# A minibinder against the Erythrobacter heme NO-binding domain

The target is the heme NO-binding domain-containing protein from Erythrobacter sp. SG61-1L.

Target sequence: MKGAIIRSLLSFLEETGGPVFVETVIDEAELASGGAYTAEGQYPSDEAIELLAVAAAISGFDPITLSRDFGRFLFHNFIAKHRAIMVLYDNADDLLTDVDDHIHRDVQVMHPGAKPPTIRAKWDRGAMSVEYASHRPFGDIAHGLLAGCLEYFGDKRQILREDTNDTFRVRFRLEG

Starting binder, 79 residues: MAELTPAQREYLRSFFDRFARRAQRKGGLSEAEARRRILAIFEESDGFDFFDFFYEFLADLDPSDLAEPRREFFRELVQ

The site is a largely hydrophobic cavity lined by target I5, F78, I79, V99, I103, I119 and L145, and binder helix 3 lies in it. Binder helix 1 follows the rim, from target V109 and M110 to target L88 and the acidic D90, D94 and D98.

All structures and outcomes here are model predictions, not experimental results. Changes always refer to binder residues, and each design is compared with the parent sequence, the best one so far.

## The cavity and its edges

A7E+I41L+G47L is predicted to be deleterious. Binder L41 in helix 2 rests on target A84 and I85 as the isoleucine does, while E7 and L47 firm up marginal contacts with target V109 and I85. Binder R22 loses a hydrogen bond to the target L88 backbone, but the contacts offer no clear explanation.

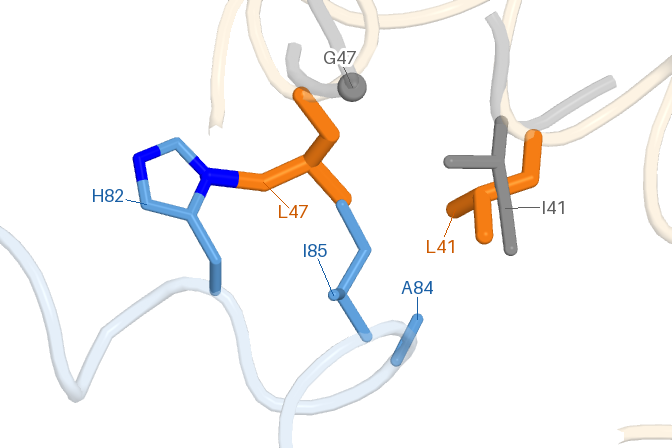
I41L and G47L beside target H82, A84 and I85, with old side chains gray, new ones orange and target residues blue. Dashes in these pictures mark polar contacts in a single prediction; the description keeps to bonds found in a majority of the models.

F19A+F53V+A59M is predicted to weaken binding greatly. Binder F53 reaches from helix 3 to target I5, L74, F78, I79 and L145, whereas valine reaches only F78. Alanine at 19 gives up target L88 and Y89. The missing rings probably cost more than binder M59 gains against target V107, P116 and P117.

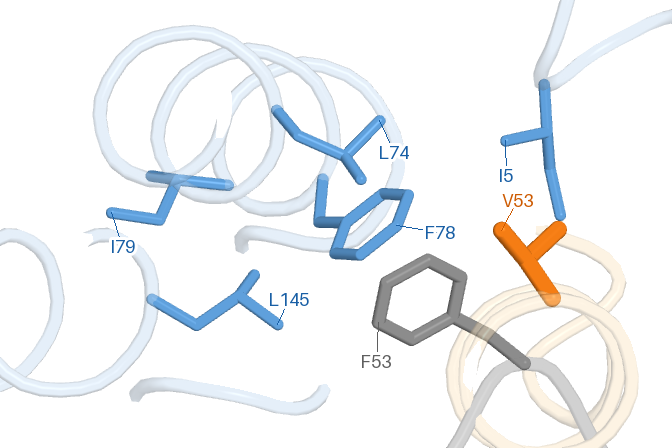
F53V among target I5, L74, F78, I79 and L145.

R18E+Y55L+A59F is predicted to boost binding and becomes the parent sequence. Binder A59 has no lasting contact, but phenylalanine extends to target I103, V107 and P117, plausibly burying more nonpolar surface. Binder L55 keeps target I103 and adds D106. Glutamate at 18 meets target H102, though it trades a salt bridge with target D98 for a nearby like charge. The three contributions cannot be separated.

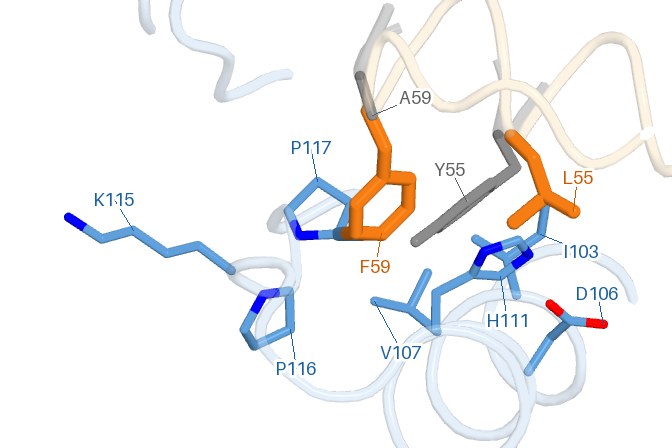
Y55L and A59F near target I103, D106, V107 and P117.

## Rim contacts and aromatic side chains

L4Y+R22F+A23D is predicted to be strongly deleterious. Binder R22 in helix 1 lies along target L88 and Y89 and forms salt bridges with D94 and D98; phenylalanine retains only L88. Binder Y4 and D23 settle against target M110 and L88. Removing a positive charge and adding a negative one likely suits this acidic rim poorly.

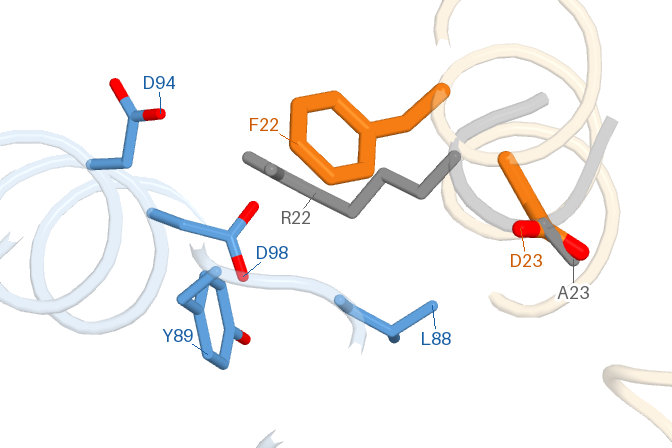
R22F and A23D beside target L88, Y89, D94 and D98.

For Y11L+R22S+D60V, the prediction is sharply diminished binding. Serine at 22 hydrogen-bonds to the target L88 backbone but cannot replace the salt bridges. Leucine at 11 loses target R105 and a hydrogen bond to the H102 backbone, and valine at loop position 60 cannot pair with the charge of target R136. These polar losses may add up.

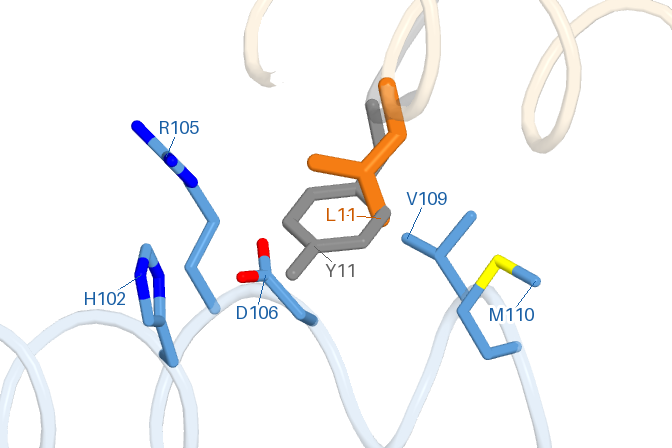
Y11L against target H102, R105, D106, V109 and M110.

R37E+F53G+L61F is predicted to weaken binding severely. Binder position 37 stays clear of the target, and F61 meets target V107, H111 and A114 just as leucine does. Glycine at 53 loses all the ring's contacts, and nearby binder F50 loses some packing too. An emptied pocket and glycine's poor helix propensity are the likely causes.

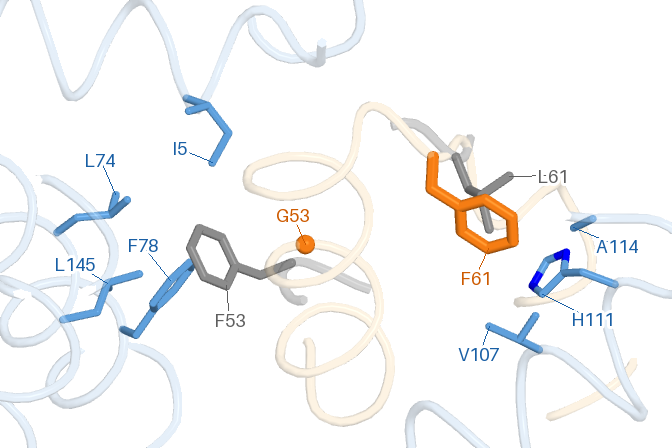
F53G and L61F with target I5, L74, F78, V107 and H111.

Y11F+F59L+L66M is predicted to be neutral, so the parent sequence stays. Without the hydroxyl, binder F11 drops the hydrogen bond to target H102 but covers the same surface. Binder L59 keeps target I103 and P117, and M66 keeps target M110. Packing may matter more than hydrogen bonding at position 11.

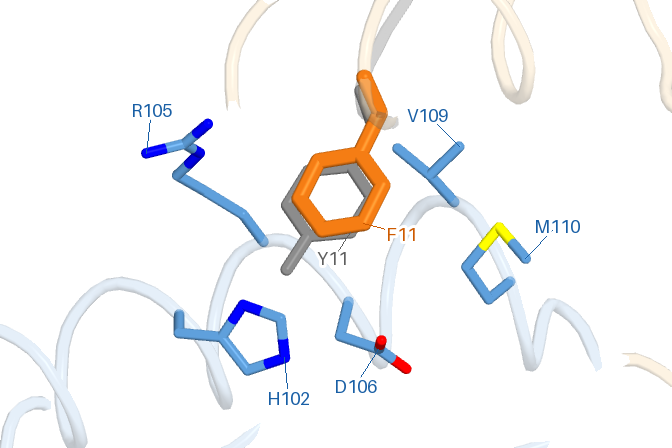
Y11F alongside target H102, R105, D106, V109 and M110.

## The cavity wall around target I119 and Y132

K26E+F54W+L58F is predicted to leave binding about the same and is not kept. Binder W54 occupies the phenylalanine's place against target I79, V99 and I103. Binder F58 retains target I119 and Y132 and adds L145, but loses a backbone hydrogen bond to target S134. Glutamate at 26 breaks the salt bridge with target D90, so gains and losses may cancel.

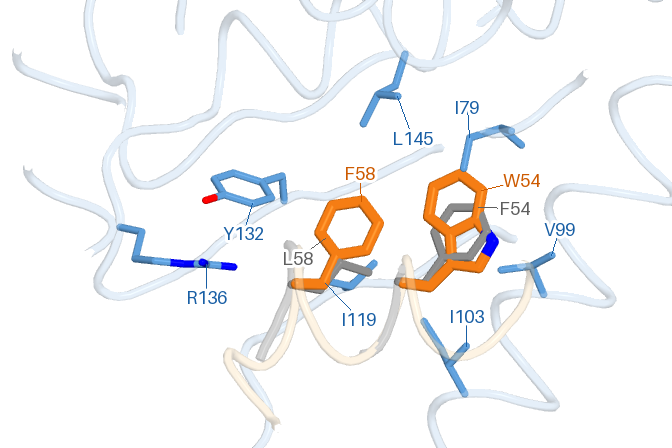
L58F and F54W among target I79, V99, I103, I119, Y132 and L145.

L58F+L66F is predicted to strengthen binding, and both changes pass into the parent sequence. Binder F58 again reaches target L145, and its neighbor F59 gains target H104 and I119. In helix 4, binder F66 spans target M110 and H111, where leucine meets only M110. The larger rings probably fill space better, though neither is tested alone.

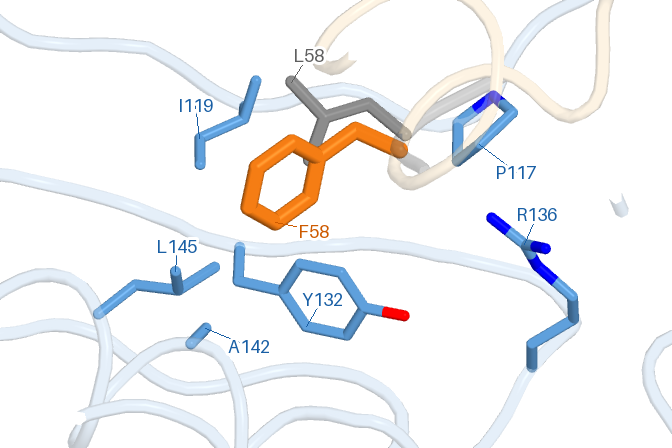
L58F near target I119, Y132, A142 and L145.

## The rim from target H82 to D90

K26R+P63N is predicted to be neutral and is set aside. Arginine keeps the lysine's salt bridge with target D90, leans on L88 and hydrogen-bonds to the V87 backbone. Asparagine at 63 bonds to target D106 and H111, where proline only grazes H111. Such bonds may merely replace those made with water.

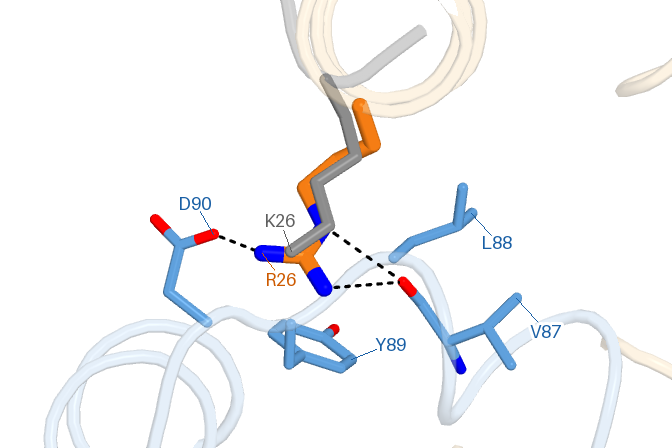
K26R beside target V87, L88, Y89 and D90.

With F19M+D46E, predicted binding is essentially unchanged, and the parent sequence stands. Methionine at 19 only brushes the rim, where phenylalanine sits against target L88, Y89 and H102. The longer acid at 46 stays on target H82 and adds hydrogen bonds to the backbone of target R83 and A84, perhaps compensating.

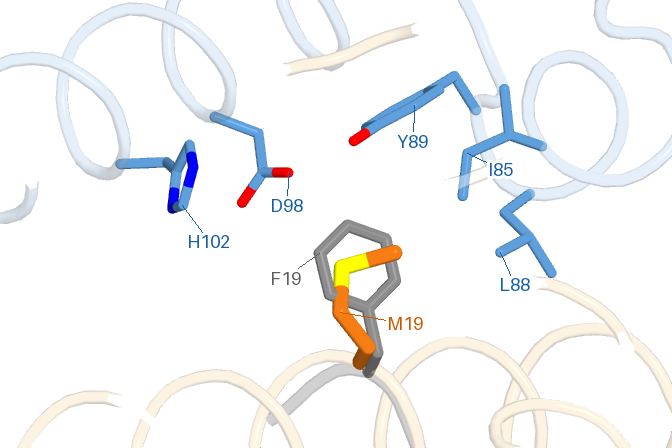
F19M near target I85, L88, Y89, D98 and H102.

## Binder helix 3 and the adjoining rim

F54M+E56M is predicted to diminish binding. Methionine at 54 holds target V99 and I103 but loses I79, which both phenylalanine and tryptophan reach. Binder M56 stays against target K2 and gains a backbone hydrogen bond to target R136. A broad ring may fill the space at 54 better than a flexible chain.

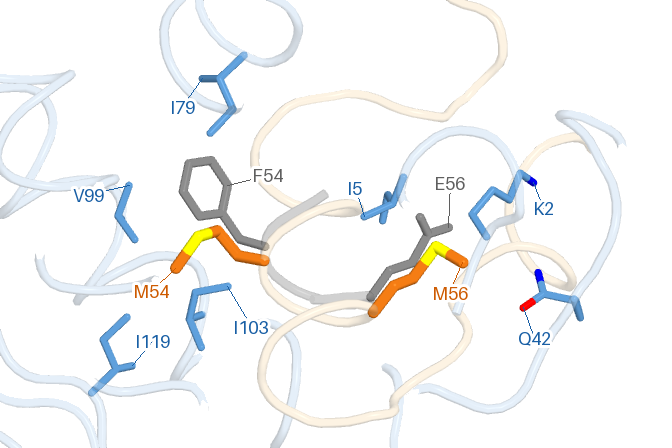
F54M and E56M with target K2, I79, V99 and I103.

F58I+F59A is predicted to be neutral and is not carried forward. Binder position 58 loses its packing on target I119, Y132 and L145, and position 59 is left with a faint touch on target V107. The contacts do not explain why so much lost packing is tolerated.

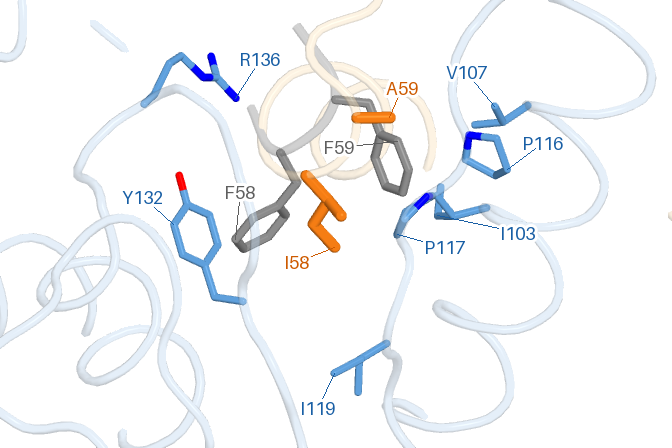
F59A and F58I near target I103, V107, P117, I119 and Y132.

K26R+G47L+E56D is predicted to be deleterious. Binder R26 preserves the salt bridge with target D90, and D56 trades packing on target K2 for a hydrogen bond to its backbone, also meeting target M1 and R136. Leucine at 47 finds no stable partner, where glycine skims target I85. Binder F50 loses target Y89 and V99, which may reflect a shift of helix 3.

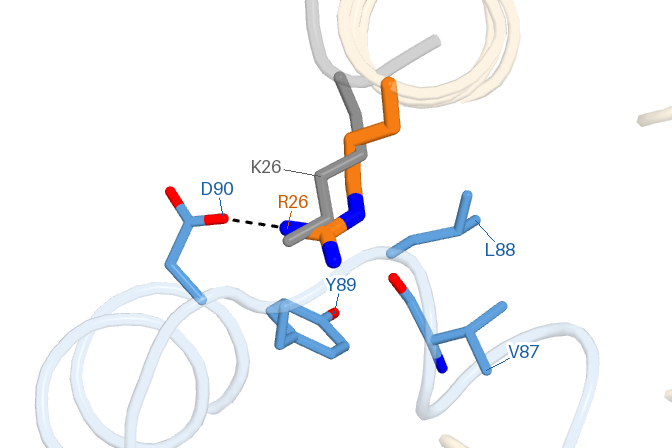
K26R with target V87, L88, Y89 and D90.

R22H+F57V is predicted to weaken binding. Histidine keeps the hydrogen bond to the target L88 backbone but not the salt bridges with target D94 and D98. Binder F57 nestles among target M1, I5, F138, I141 and L145, of which valine retains only I5. Either loss could be responsible.

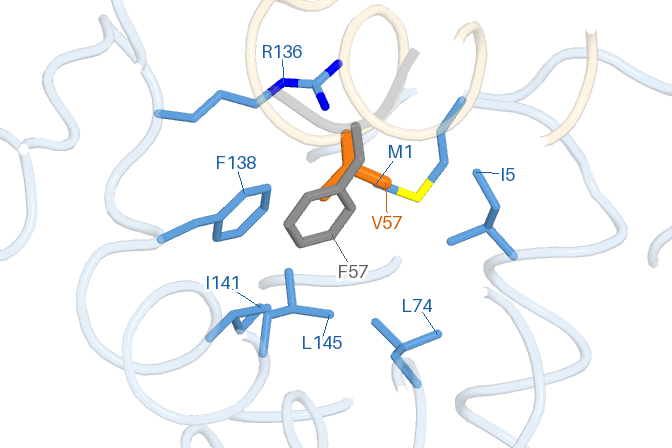
F57V among target M1, I5, F138, I141 and L145.

K26R+G47L+R70I is predicted to diminish binding. Binder R26 still pairs with target D90, L47 lies against target I85, and I70 comes just within reach of target M110. Elsewhere, binder F50 loses target Y89, and binder Y11 its hydrogen bond to target D106. Every design with G47L fares worse, which casts suspicion on it, although the contacts show no clear mechanism.

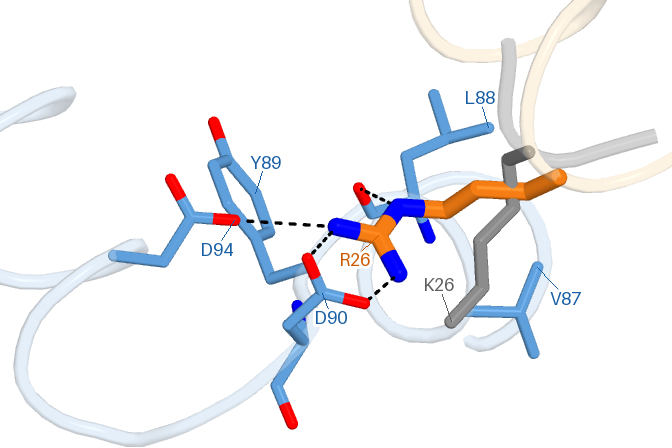
K26R near target V87, L88, D90 and D94.

## The whole interface

The best design is R18E+Y55L+L58F+A59F+L66F, which is predicted to bind far better than the start and has a confidently modelled interface.

Final sequence: MAELTPAQREYLRSFFDEFARRAQRKGGLSEAEARRRILAIFEESDGFDFFDFFLEFFFDLDPSDFAEPRREFFRELVQ

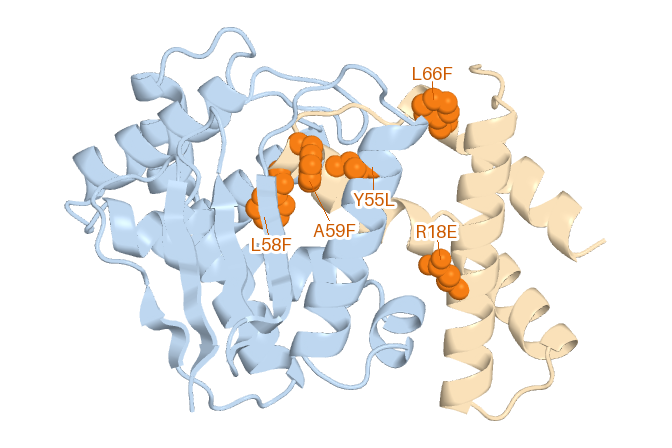
The final complex, with the target pale blue, the binder pale orange and side chains that differ from the start as orange spheres.

The predictions favor a helix that fills the cavity with large hydrophobic side chains. Binder F50, F53, F54 and F57 form its core, with the strongest evidence for F53; tryptophan appears tolerated at 54. Leucine at 55 and phenylalanine at 58, 59 and 66 arrive in designs predicted to be beneficial, but the rings at 58 and 59 can be removed together with little effect.

Along the rim, the predictions favor arginine at binder position 22, facing target D94 and D98, and an aromatic ring at 11, lying against target R105, D106, V109 and M110. Extra peripheral hydrogen bonds bring no evident gain. Since every change comes with others, the cautions remain inferences: avoid shrinking binder positions 53, 54 or 57, removing the charge at 22, or placing leucine at 47.